Student: The target is the protein NATD1 from Pleocyemata, possibly a single domain of it: MSRAAAQDMQVVHDEENMEFYIKLGQDKAYLQYDILDPKTKAVDLQHTVVPEVFRGQGIAKVLAKVHMTCFIVLRCDAKL

The starting nanobody, numbered sequentially like the target, is: EVQLAESGGGLVEPGGSLRLSCAASGRADLGQRVGWGRQAPGKQRELVATIGLFGSTKYVDSVKGRFTISRDNAKNTVYLQMNSLKPEDTAVYYCNAEQKRRGQRRVESWGQGTQVTVSS

Folding the sequences together gives this model.
């Protein structure tokens, strides 16, 4: 695994599109959510996708990074 | 749809400051993205600052560094701190609230507006 690719694993929170993602080139690993109640900030986790191109980064590692960031930022109850 | 009430507008000298407030009435909430637009005489209304439910902010270039948006979800209120005001900031300022959910169309509400006048 290249250490340069590890820097590309920065999780971005796109609040407008309600997702957390990591990009690798043109591909994106993502976790999408919906807002159930804006007043309480309750959310529902919807879709998680990690394309095969991320195999070199470790699929489980990519999933864990995206979900942990979601937990920290949203304080959502969904567990990895 | 939410009803929005703005306050805090007024007349201020150049370089001065104002703080605008906008509250959602009743049991309604501000929604996913809230902010402030403004409309100067003879111009189109423009969004100048917005803030998301989780703290993401956006500003137009002309107000960056001078305006600060914040929200208090417990009070169902959004604020715009306007510093270093210029005559070109003179406009009616409108509160804006936006609800967007995956798979649904956007719902948008605007307040009645509050006048901000920056003049010697």
């Amino acid at each position: 695994m290249s250490r340069a690719a590890a820097q590309d694993m920065q999780v971005v929170h796109d609040e407008e599109n309600m997702e957390f993602y990591i990009k690798l080139g043109q591909d994106k690993a993502y976790l999408q959510y919906d807002i159930l109640d804006p007043k309480t900030k309750a959310v529902d986790l919807q879709h998680t996708v990690v394309p095969e191109v991320f195999r070199g980064q470790g699929i489980a590692k990519v999933l864990a990074k995206v979900h942990m960031t979601c937990f920290i930022v949203l304080r959502c109850d969904a567990k990895l | 749809e939410v009803q929005l009430a703005e306050s805090g507008g007024g007349l201020v000298e150049p370089g001065g400051s104002l703080r605008l407030s906008c509250a959602a009435s009743g049991r309604a909430d501000l929604g996913q993205r809230v902010g402030w637009g403004r409309q100067a005489p003879g111009k189109q209304r423009e969004l100048v600052a917005t803030i998301g439910l989780f703290g993401s902010t956006k500003y137009v270039d002309s107000v960056k560094g001078r305006f600060t948006i914040s929200r208090d979800n417990a009070k169902n209120t959004v604020y715009l701190q306007m510093n270093s005001l210029k005559p070109e900031d003179t406009a009616v300022y409108y509160c804006n609230a936006e609800q967007k959910r995956r798979g649904q169309r956007r719902v948008e509400s605007w307040g009645q507006g509050t006048q901000v006048t920056v003049s010697s």

Tutor: All the structures and outcomes here come from computation, not from experiment.

Student: The starting binder has no reliable pose, so its contacts are unknown. How does Q32->Y/L53->Q, in CDR1 and CDR2, fare against it?

Tutor: It is predicted to fare worse. The mutant has no reliable pose either, so contacts cannot say why.

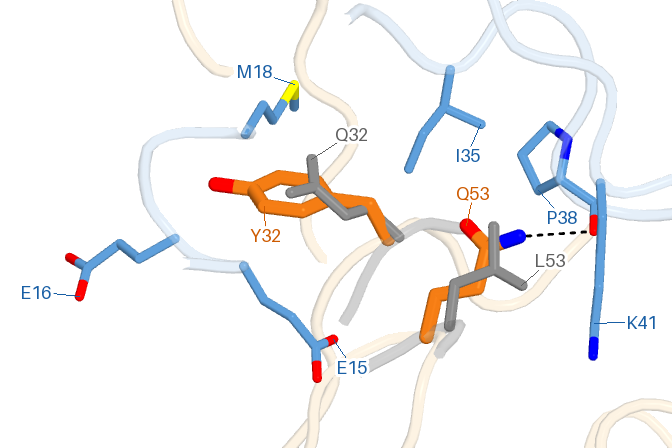
Q32->Y/L53->Q, with old side chains gray, new ones orange, and target E15, E16, M18, I35, P38 and K41 blue. Dashes in these pictures mark polar contacts in a single prediction; only those that persist from model to model count as bonds in the text.

Student: Which binds more strongly, the parent sequence or L53->R/R101->I, in CDR2 and CDR3?

Tutor: The parent sequence, by prediction. The edits trade charge and hydrophobicity between the loops, but no clear binding mode emerges.

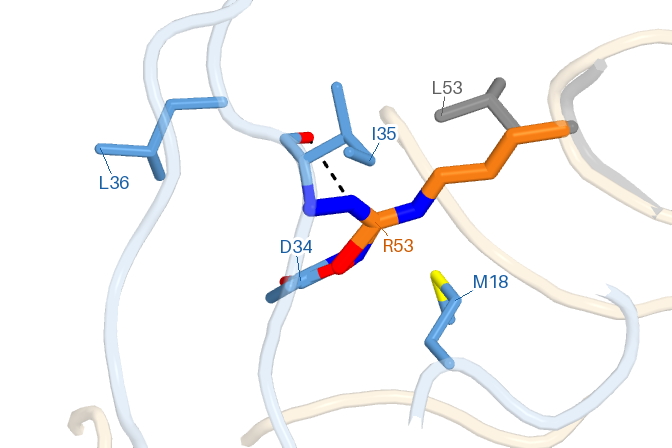
L53->R near target M18, D34, I35 and L36, with the old binder overlaid on the new pose.

Student: Does F54->L/G55->Y, in CDR2, raise, lower or preserve binding?

Tutor: It lowers predicted binding. The placement stays uncertain, leaving the cause open.

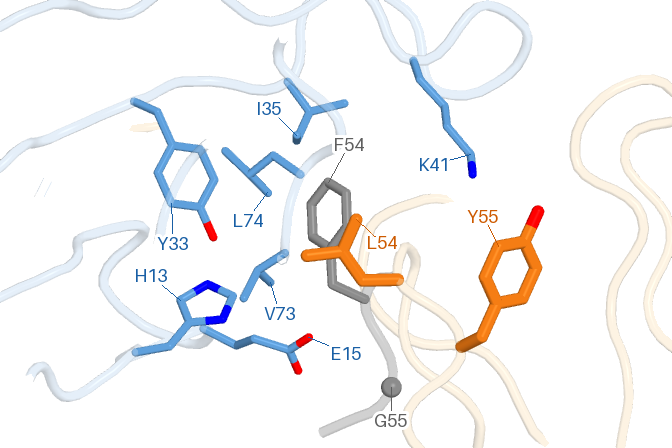
F54->L/G55->Y with target H13, E15, Y33, I35, K41, V73 and L74.

Student: True or false: G31->Y/G52->D, replacing glycines in CDR1 and CDR2, would outperform the parent sequence.

Tutor: False, it is expected to underperform, again without a pose to interpret.

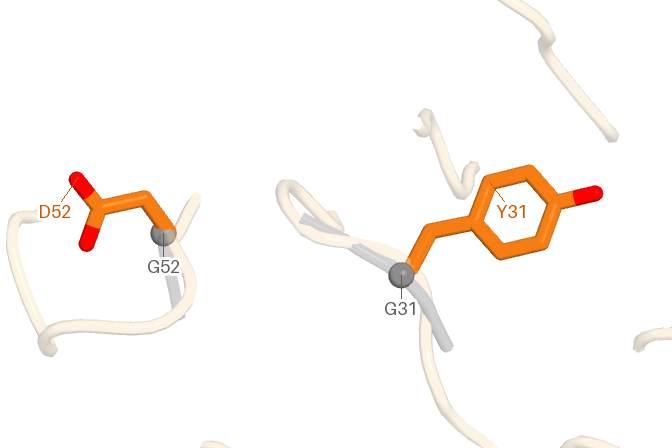
G31->Y/G52->D, with the old binder overlaid on the new pose and no target residue close enough to draw.

Student: Does D29->T/G55->N, in the same loops, gain or lose affinity?

Tutor: Neither; predicted affinity is about unchanged. The binder's T29 rests against target K39 and its N55 grazes target E15, but we keep the starting sequence.

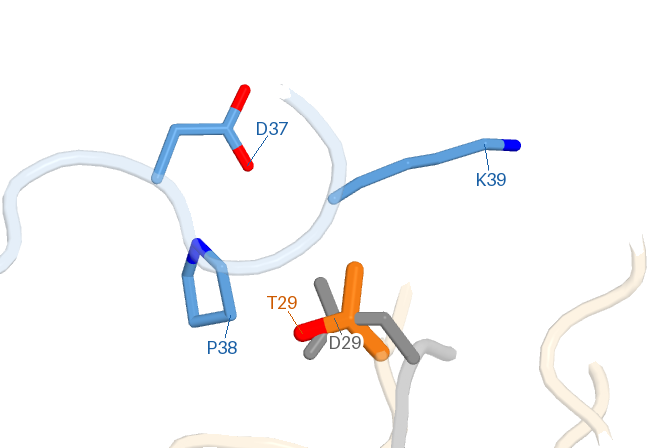
D29->T with target D37, P38 and K39.

Student: Does G52->F/K100->Y, in CDR2 and CDR3, leave binding better or worse?

Tutor: Far better in the prediction, and this becomes the parent sequence. F52 lies against the target's loop residues E15 and E16, and Y100 against its strand residue M18. The rings probably cover methionine and the glutamates' carbon stems, though their shares of the gain cannot be separated.

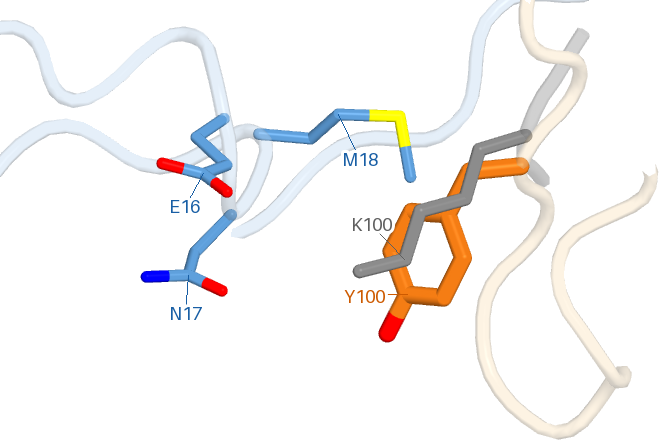
K100->Y with target E16, N17 and M18.

Student: The binder's L30 in CDR1 and E98 in CDR3 make no lasting contact. How does L30->N/E98->L fare?

Tutor: It is predicted to fare better, and both edits carry forward. Neither new residue touches the target steadily, so the effect may come through loop shape. Binder L53 and Y100 gain hydrogen bonds to target E15 and E16 respectively, and R101 meets target D34, while Q32 lets go of target E15, E16 and M18.

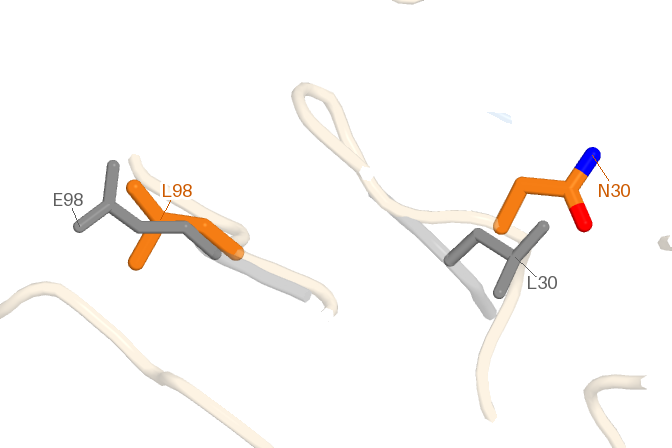
L30->N/E98->L, with no target residue close enough to draw.

Student: In CDR2, S56 hydrogen-bonds and nestles against target E15, and K58 forms a salt bridge with target E16. How does S56->L/K58->Y rank?

Tutor: The parent sequence is predicted to bind far more strongly, and the mutant has no dependable pose. Removing both a hydroxyl and a positive charge probably leaves those glutamates poorly matched.

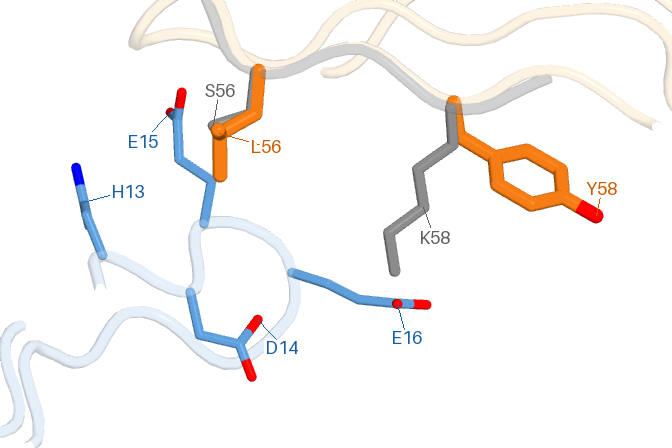
S56->L/K58->Y overlaid on the earlier pose, with target H13, D14, E15 and E16.

Student: The binder's F54 sits against target H13, E15, K41, V43 and the helix residue L74. Its R101 lies along target D34 and L36, hydrogen-bonding to the backbone of I35 and L36. What does F54->S/R101->T do to binding?

Tutor: It lowers predicted binding sharply, and the pose becomes uncertain. Serine presumably cannot fill the ring's place, nor threonine match arginine's reach, but either could be responsible.

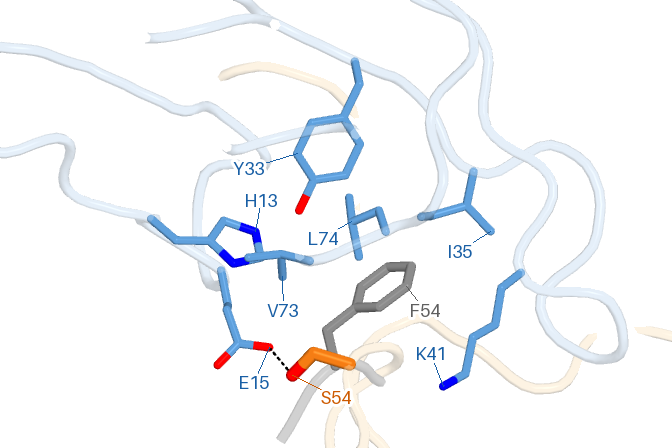
F54->S with target H13, E15, Y33, I35, K41, V73 and L74.

Student: Binder Q32 touches target I35, and F52 covers target E15 and E16. True or false: Q32->N/F52->G would outperform the parent sequence.

Tutor: False, it is expected to do far worse. N32 only brushes I35, and G52 hardly reaches E15. Binder R33 gains a salt bridge to E15, but L53 loses its hydrogen bond there and F54 leaves target H13. The smaller residues likely loosen the fit.

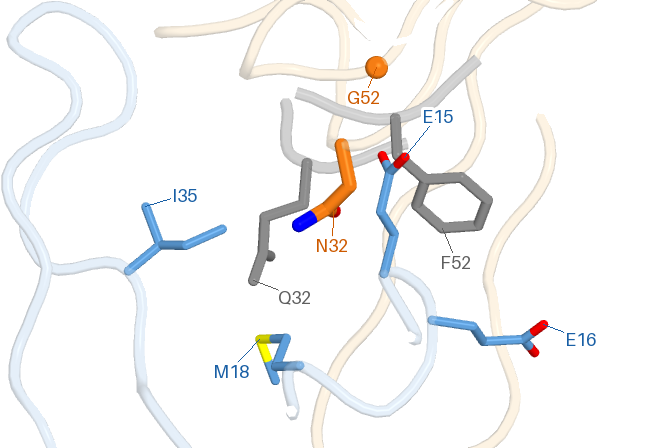
Q32->N/F52->G with target E15, E16, M18 and I35.

Student: Binder G55 hydrogen-bonds through its backbone to target E15, and K58 pairs with target E16. Does G55->D/K58->R gain or lose affinity?

Tutor: It loses predicted affinity. Both interactions survive, and R58 adds packing on E16, so the contacts don't explain the loss. An aspartate so near the target's glutamates may be repelled.

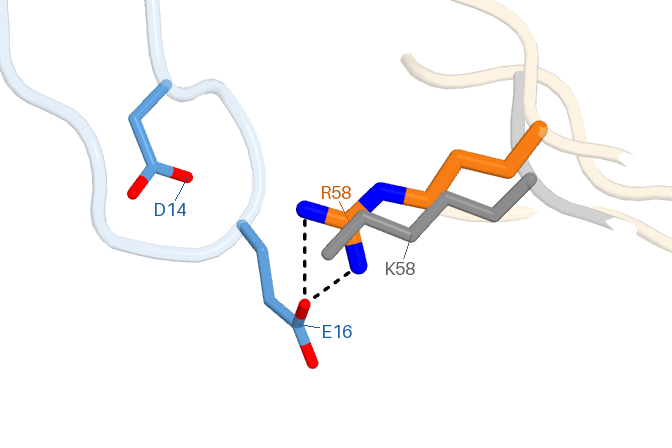
K58->R with target D14 and E16.

Student: Binder Q32 rests on target I35, while Q99 in CDR3 just skims target P38. Does Q32->F/Q99->Y leave binding better or worse?

Tutor: Better, by prediction, and this is the new parent sequence. F32 spans target E16, M18 and I35, while Y99 has no stable contact. Binder N30 now hydrogen-bonds to the backbone of target P38, and Y100 shifts its hydrogen bond from target E16 to D34. The ring at 32 plausibly suits the hydrophobic M18 and I35, though Y99 could help indirectly.

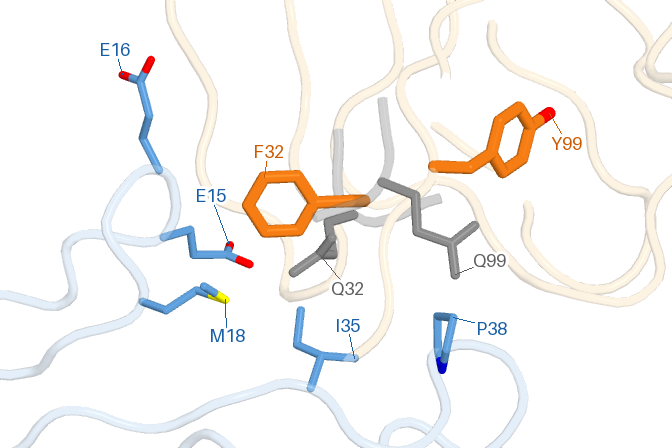
Q32->F/Q99->Y with target E15, E16, M18, I35 and P38.

Student: In CDR1, D29 leans on target P38, and F32 has those contacts with E16, M18 and I35. How does D29->Y/F32->M fare?

Tutor: Far worse in the prediction. Y29 finds no steady partner, and M32 keeps only E16. The binder's hydrogen bonds from N30 to P38 and Y100 to D34 also vanish. Flexible methionine may cover the patch less well than a flat ring.

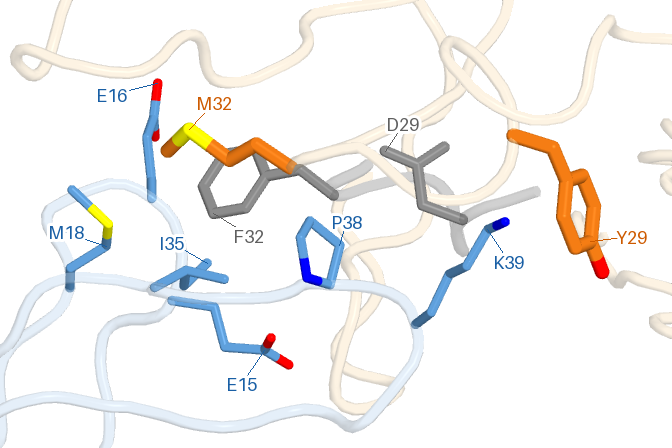
D29->Y/F32->M with target E15, E16, M18, I35, P38 and K39.

Student: Binder L53 fits against target I35, P38 and K41, with a backbone hydrogen bond to E15. R106 in CDR3 grazes target E16 and M18. Which ranks higher, L53->G/R106->N or the parent sequence?

Tutor: The parent sequence, by a wide predicted margin. The mutant has no settled pose. I suspect the missing leucine, given its broader contact, but the edits come together.

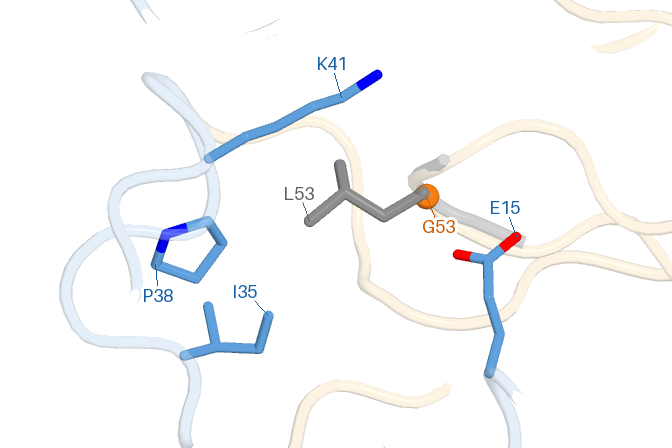
L53->G with target E15, I35, P38 and K41.

Student: Binder D29 and R101 both touch target P38, and R101 now forms a salt bridge with target D37. Does D29->F/R101->L raise, lower or preserve binding?

Tutor: It lowers predicted binding greatly. Neither replacement holds a contact, and binder F32 slips off target E16 and M18. Leucine cannot pair with aspartate, which may contribute.

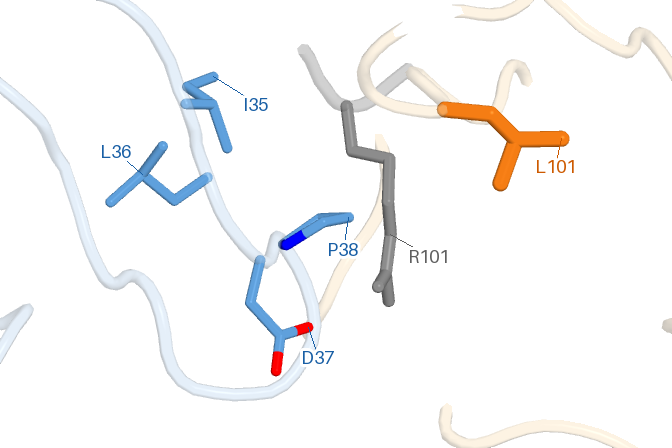
R101->L with target I35, L36, D37 and P38.

Student: Binder N30 hydrogen-bonds to the backbone of target P38 and K39, and L53 contacts target E15, I35, P38 and K41. True or false: N30->S/L53->I would outperform the parent sequence.

Tutor: False, it is expected to fall far short. S30 has no lasting contact. I53 keeps P38 and K41 but loses I35, and its backbone bond moves from E15 to K41. Binder R101 also loses its salt bridge. Serine may be too short, and isoleucine's branch near the backbone may reposition CDR2.

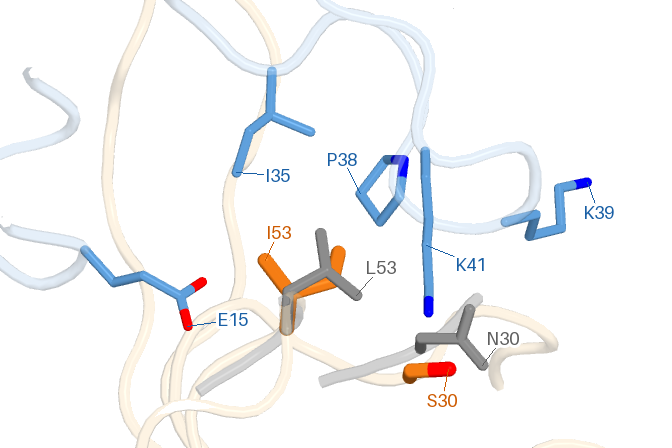
N30->S/L53->I with target E15, I35, P38, K39 and K41.

Student: Binder F54 still sits among target H13, E15, K41, V43 and L74, and K58 pairs with E16. Does F54->Y/K58->R gain or lose affinity?

Tutor: It loses much predicted affinity. Y54 keeps those neighbors except V43, and R58 bridges both target D14 and E16, but CDR1 loses contacts with target P38 and E16. The added hydroxyl may fit poorly in a partly hydrophobic site, although arginine at 58 also appeared in an earlier weaker mutant.

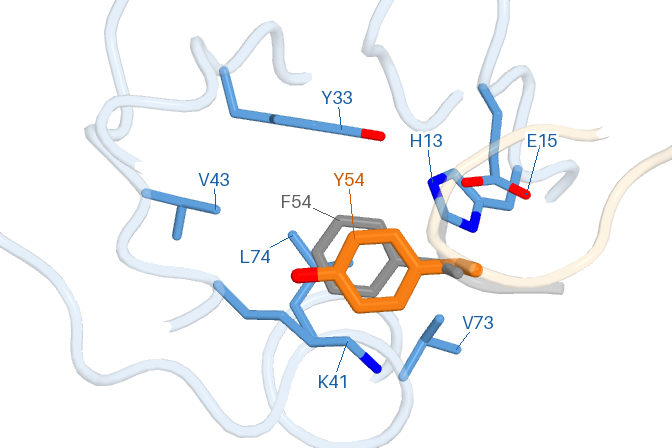
F54->Y with target H13, E15, Y33, K41, V43, V73 and L74.

Student: Which design is best overall?

Tutor: The one carrying L30->N/Q32->F/G52->F/E98->L/Q99->Y/K100->Y. It is predicted to bind far better than the start, with moderate confidence in its interface: EVQLAESGGGLVEPGGSLRLSCAASGRADNGFRVGWGRQAPGKQRELVATIFLFGSTKYVDSVKGRFTISRDNAKNTVYLQMNSLKPEDTAVYYCNALYYRRGQRRVESWGQGTQVTVSS

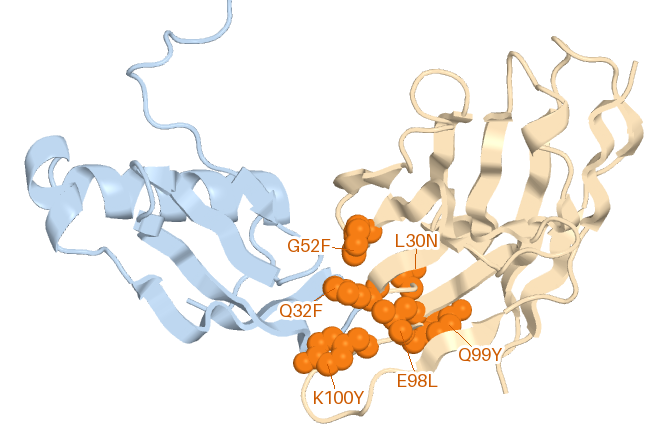
The final complex, with the target pale blue, the binder pale orange and side chains changed from the start as orange spheres.

Student: What does this target want from a binder?

Tutor: The predictions favor a CDR2 wrapped around target E15 and E16: phenylalanine at 52, backbone hydrogen bonds from 53 through 56, serine at 56 and lysine at 58. Binder L53 and F54 add hydrophobic packing, on target I35 and P38 and on V43 and L74 respectively.

Around target M18 and I35, they favor aromatic rings, as in binder F32 and Y100. The target's acidic strands suit polar partners, with Y100 hydrogen-bonding to D34, R101 pairing with D37, and the unedited R102 pairing with D44 and bonding to the I35 backbone. Binder N30 holds the backbone of the target's P38 and K39 loop.

They disfavor shrinking the packing residues, removing the positive charge at 58 or 101, and placing acid near the target's glutamates or a ring at 29. Even mutants with conservative swaps at 53, 54 and 58 fall behind. Since every edit comes paired with another, these preferences for single positions remain inferences.